Student: How does a binder grip a site where exposed backbone needs hydrogen bonds, greasy side chains need cover, and charges lie close by? The target is the helicase C-terminal domain of Pseudomonas putida ATP-dependent RNA helicase RhlB: DKYKLLYNLVTQNKWERVMVFANRKDEVRRIEEKLVRDGINAAQLSGDVPQHKRIRTLESFREGRITVLVATDVAGRGIHIDGISHVINFTLPEDPDDYVHRIGRTGRAGTSGVSISFAGEDDSYQLPAIEALLGRKIKCEMPPDELLKPV

The starting design is a 71-residue minibinder: EPDKIFVAVRPEIRRELERLLEELVEEYGLSEEEVEIIARLMYYLALSIPGGDIERIRARVRRAIRRRRRR

This is the structural model for those sequences.
Amino acid sequence: DKYKLLYNLVTQNKWERVMVFANRKDEVRRIEEKLVRDGINAAQLSGDVPQHKRIRTLESFREGRITVLVATDVAGRGIHIDGISHVINFTLPEDPDDYVHRIGRTGRAGTSGVSISFAGEDDSYQLPAIEALLGRKIKCEMPPDELLKPV
Amino acid sequence: EPDKIFVAVRPEIRRELERLLEELVEEYGLSEEEVEIIARLMYYLALSIPGGDIERIRARVRRAIRRRRRR
């Protein structure tokens, strides 16, 4: 269900340079595989990716040849790419500090950015700690029907 | 920086929550401000209660509305 939401967000809004975070390497791989299967120019970064491939992937993402980059927090650490328009938390991080680090990658160079998190039954329990760290509540919405269309 | 959460629940639970919110608006005459507060609580409960037990959510939300209005 979360995948359908991701796919429709990216395709219906024609977003470019979207970074998608998940918590585990196998989750990252699965999301990337589905995106590629469904015709989206996606790539993954995880700790298992050799450095030369990491460099090529980041360059392709920066140049817009890759639209969606799927990463864990560890693999995404230290990425500095101007122009990331959107950060999507496919899964809420267990460490609230990682939430802050994830969303800080958008909106650089004085432009407004958007971060969207998907919260389901299995990861919503992280939300109170994240909100406590932020000192504010994050707006929760039901996704509109068009974002839930079958892939 | 604006950020938001999309509530990723099953379609049947989504429909039940939408129905519940409409019902509560009519029953209590909720203002736009009250709707925002109640919807937030309702979504939080839906994410926190295993299985999306609508009757538990309904009971808790109704209790919260009553408490808020007694003050």

Tutor: Shape and chemistry have to match together. All structures and outcomes here are computed rather than measured, and real binding may differ.

Student: The binder's strand residue F6 packs against target L5, L9, I116, F118 and their neighbours. Would F6Y hold on more firmly?

Tutor: No, about as firmly, in prediction. Tyrosine keeps the same contacts, so its hydroxyl apparently adds little. The parent, our best design so far, stays.

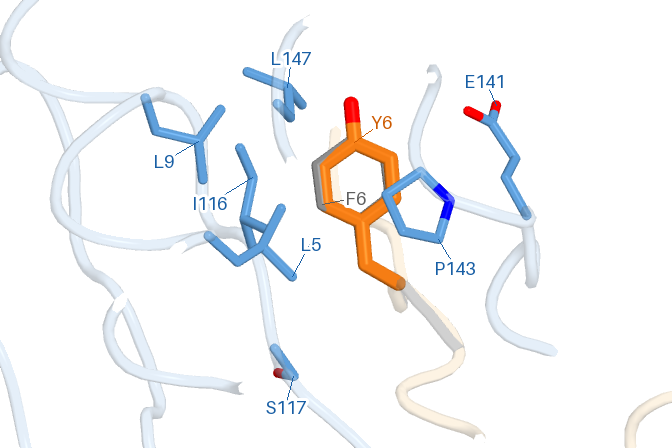
F6Y, with the old side chain gray, the new orange, and target residues including L5, L9 and I116 blue. Only one of the repeated predictions is pictured each time, with dashes for its possible hydrogen bonds; the discussion ignores those that don't recur across predictions.

Student: Y43, on the binder's second helix, touches target C140, E141 and M142. True or false: Y43L and the parent bind about equally?

Tutor: False; predicted binding is worse. No reliable placement emerges, but leucine may cover this stretch less well.

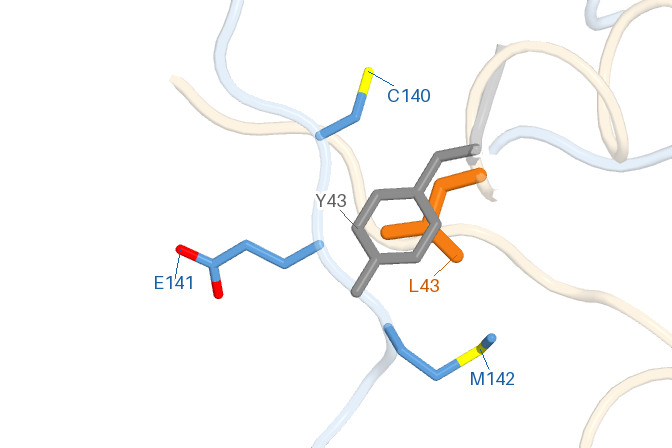
Y43L beside target C140, E141 and M142.

Student: On that helix, L47 touches target A119, G120 and S124, and its backbone hydrogen-bonds to S124. Would L47P bind better or worse?

Tutor: Worse, by prediction, with no dependable pose. Proline probably distorts the helix.

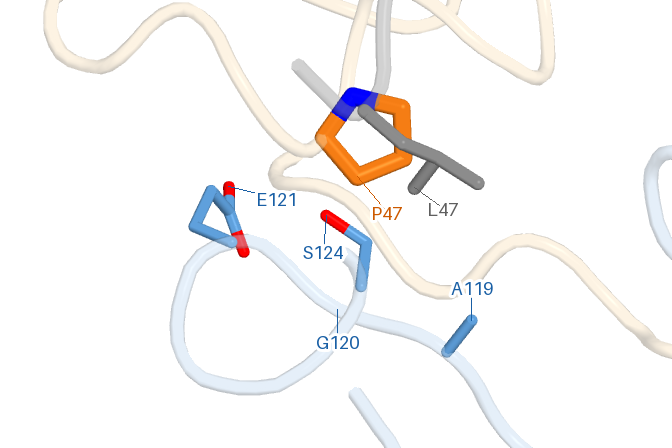
L47P beside target A119, G120 and S124.

Student: Back at binder Y43, over target C140 to M142, does Y43I improve sticking?

Tutor: No, modelled binding worsens, and the placement is uncertain. This parent seems to prefer the broad ring to either smaller, branched side chain.

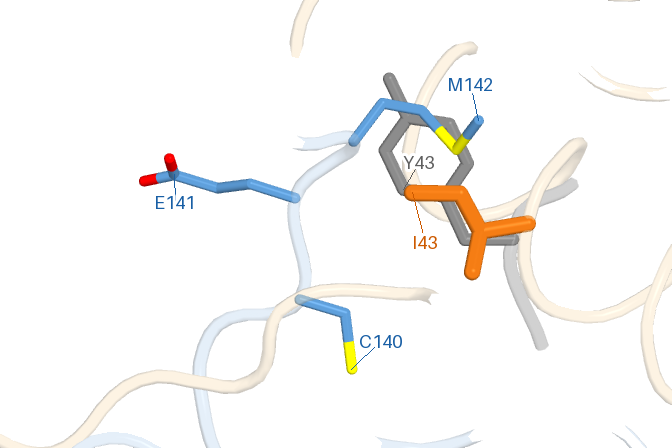
Y43I near target C140, E141 and M142.

Student: The binder's strand residue I5 nestles against target L127, I138 and C140. Would I5R grip more firmly?

Tutor: No, the expected grip is far weaker. There is no trustworthy pose, but burying a charge in this greasy patch is probably costly.

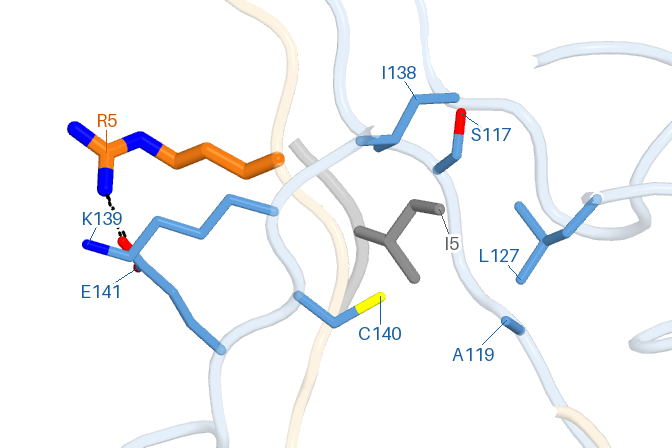
I5R among target L127, I138 and C140.

Student: Suppose I claim that I5F, at the same patch, matches the parent.

Tutor: False; it is predicted to bind worse. Its contacts are uncertain, though the ring may be too bulky here.

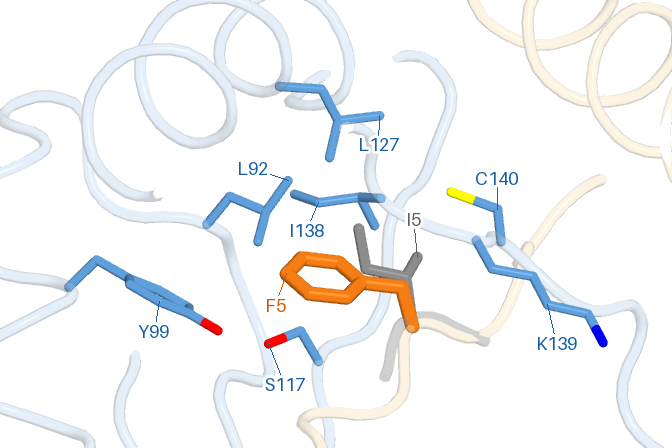
I5F with target Y99, L127 and I138.

Student: The binder's loop residue A8 makes only a backbone hydrogen bond, with target A119. Would A8L help or hurt?

Tutor: It helps predicted binding, and this candidate becomes the parent. Leucine keeps that bond and reaches target D1, K2, L5 and F118, probably burying surface that alanine leaves open.

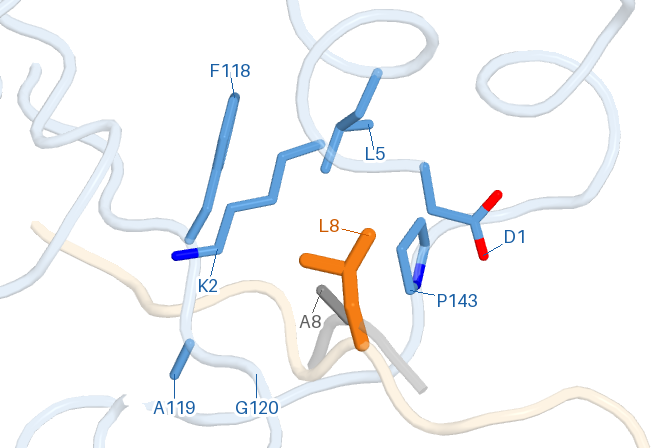
A8L beside target D1, K2, L5 and F118.

Student: With L8 covering those residues, does L8M stick better?

Tutor: No, computed binding stays roughly level. Methionine trades packing on target F118 for A119, apparently an even exchange. L8 stays.

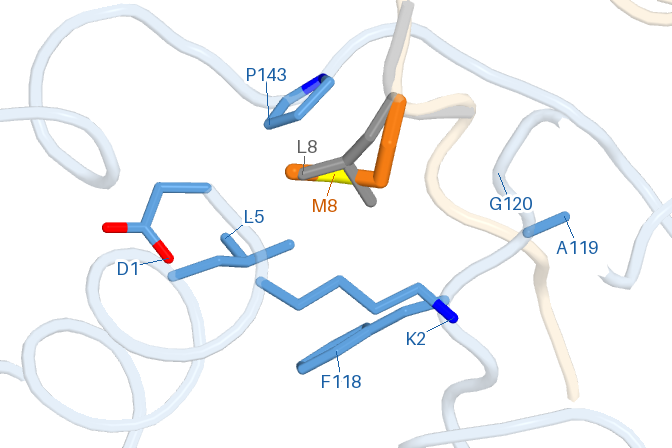
L8M near target K2, L5, F118 and A119.

Student: Binder F6 now touches target M142 as well. Would F6Y tighten this parent's hold?

Tutor: No, the modelled hold is similar. The contacts again match, suggesting room for the hydroxyl but no use for it.

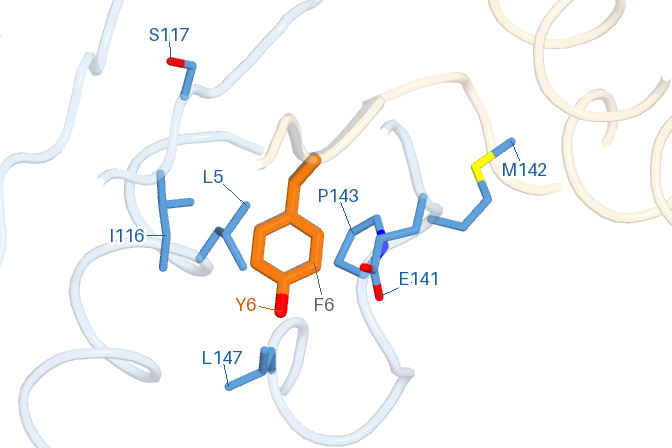
F6Y among target L5, I116 and M142.

Student: The binder's strand residue D3 hydrogen-bonds to target Y99 and forms a salt bridge with target R136. True or false: D3H binds about equally?

Tutor: True, as predicted. Histidine loses both links but touches target I103 and V114 and hydrogen-bonds to target S115, which may compensate. D3 stays.

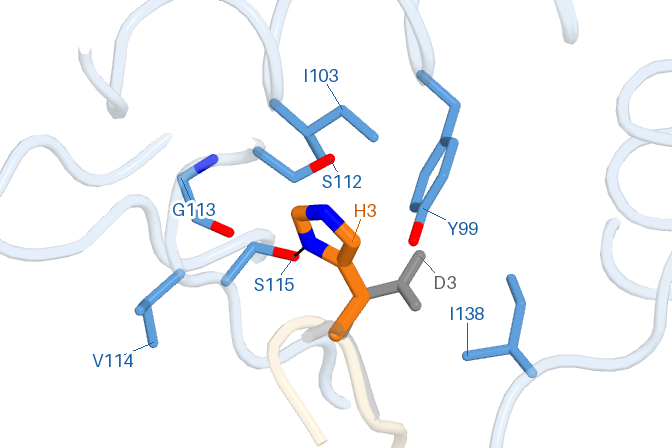
D3H near target Y99, I103, V114 and S115.

Student: Is I5V better or worse, where binder I5 meets target L127, I138 and C140?

Tutor: Neither, in prediction. Valine loses L127 but keeps the other two and the backbone pairing, so a smaller branched hydrophobe seems sufficient. I5 stays.

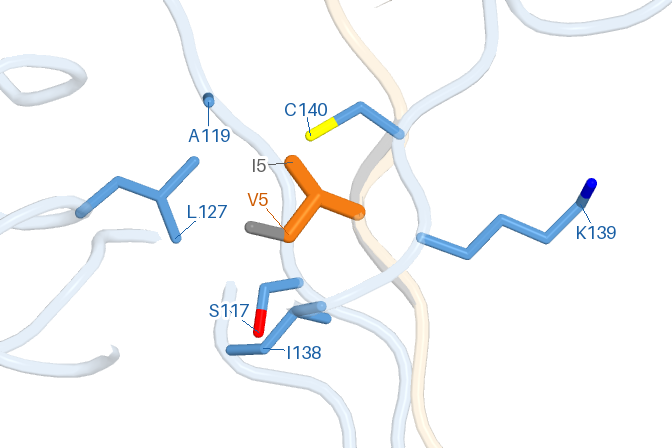
I5V beside target L127, I138 and C140.

Student: R14, on the binder's first helix, touches target M142, hydrogen-bonds to target P143's backbone and pairs with target D145. Does R14L improve binding?

Tutor: No, predicted binding is far worse, with no settled pose. Leucine can supply neither the hydrogen bond nor the salt bridge, which likely explains the drop.

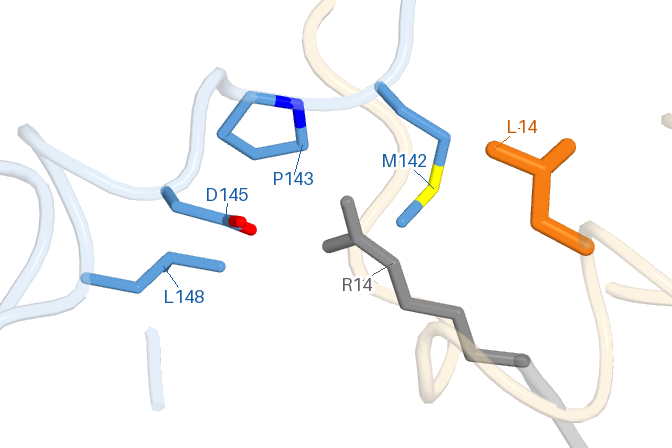
R14L near target M142, P143 and D145.

Student: Binder F6 spans a broad hydrophobic patch, from target L5 to L147. Would F6L hold more firmly?

Tutor: No, the expected hold is about the same. Leucine loses several contacts but keeps target L5, I116, F118 and E141, which perhaps suffice. F6 stays.

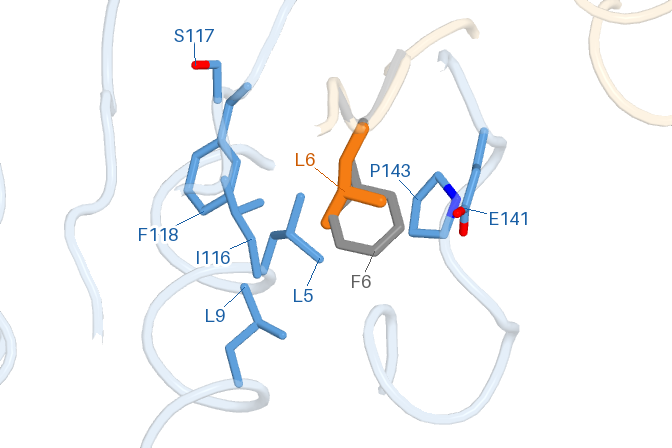
F6L among target L5, I116 and F118.

Student: Binder Y43 still lies on target C140 to M142. True or false: Y43L matches the present parent?

Tutor: True this time, in prediction. Leucine keeps those contacts. Only A8L separates this candidate from the earlier Y43L, so L8's added packing may make the ring dispensable. Y43 stays.

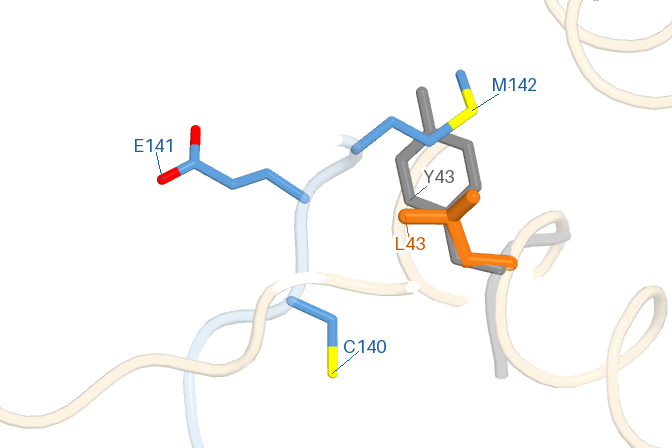
Y43L against target C140, E141 and M142.

Student: R40, on the binder's second helix, forms a salt bridge with target E131, touches target K137 and hydrogen-bonds to target I138's backbone. Is R40S better or worse?

Tutor: Far better, by prediction, and it becomes the parent. Serine hydrogen-bonds to target C140's backbone, while binder E36 gains contact with target K139. Removing a long cation beside K137 may relieve crowding and repulsion.

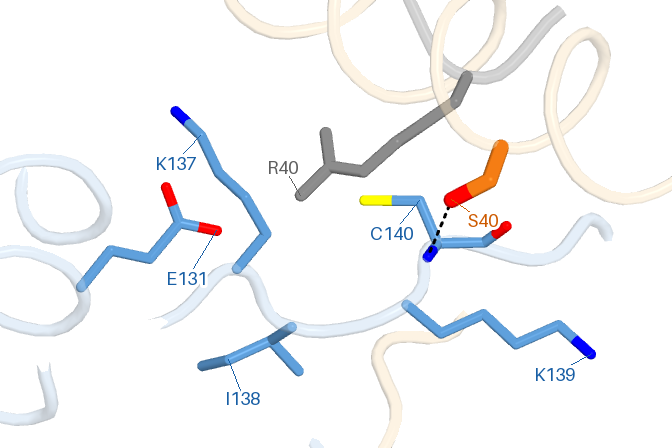
R40S near target E131, K137 and C140.

Student: Along that helix, Y44 rests on target L127 and C140. Does Y44H make the binder stick better?

Tutor: Yes, computed binding improves, and the change is kept. Histidine retains both contacts and hydrogen-bonds to target E131, plausibly giving R40's former partner a new one.

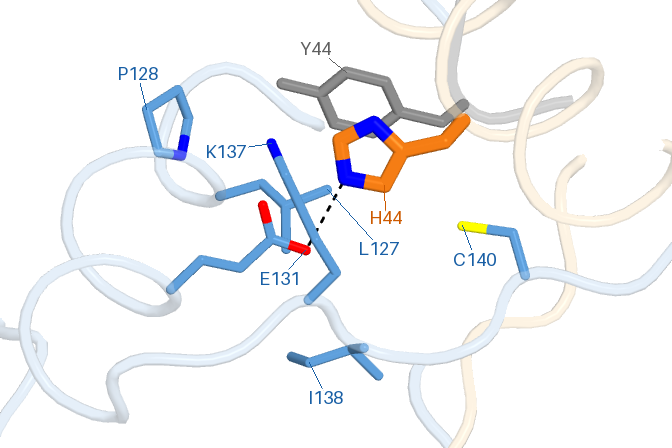
Y44H beside target L127, E131 and C140.

Student: Which design comes out best overall?

Tutor: The one carrying A8L, R40S and Y44H, predicted to bind far better than the start, with a confidently modelled interface: EPDKIFVLVRPEIRRELERLLEELVEEYGLSEEEVEIIASLMYHLALSIPGGDIERIRARVRRAIRRRRRR

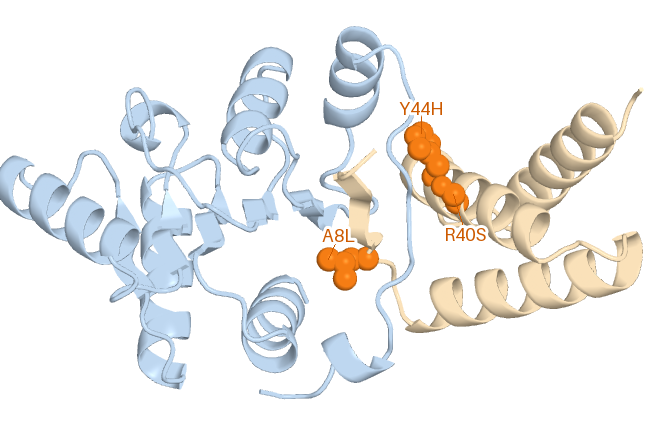
The final complex, with the target pale blue, the binder pale orange, and the changed side chains L8, S40 and H44 as orange spheres.

Student: So what does this target want from a binder?

Tutor: The predictions favor a binder strand that pairs its backbone with target S115 to A119 on one side and target K139 and E141 on the other. Binder position 5 suits a compact hydrophobe, isoleucine or valine. Position 6 accepts phenylalanine, tyrosine or leucine, and position 8 does well with leucine or methionine.

On the binder's helices, they favor arginine at 14 facing target D145, a small serine at 40 reaching the target's backbone and, alongside that serine, histidine at 44 meeting target E131. Tyrosine is the safer choice at 43, where leucine keeps pace only with L8 present. Avoid arginine or a bulky ring at 5, leucine at 14, and proline at 47.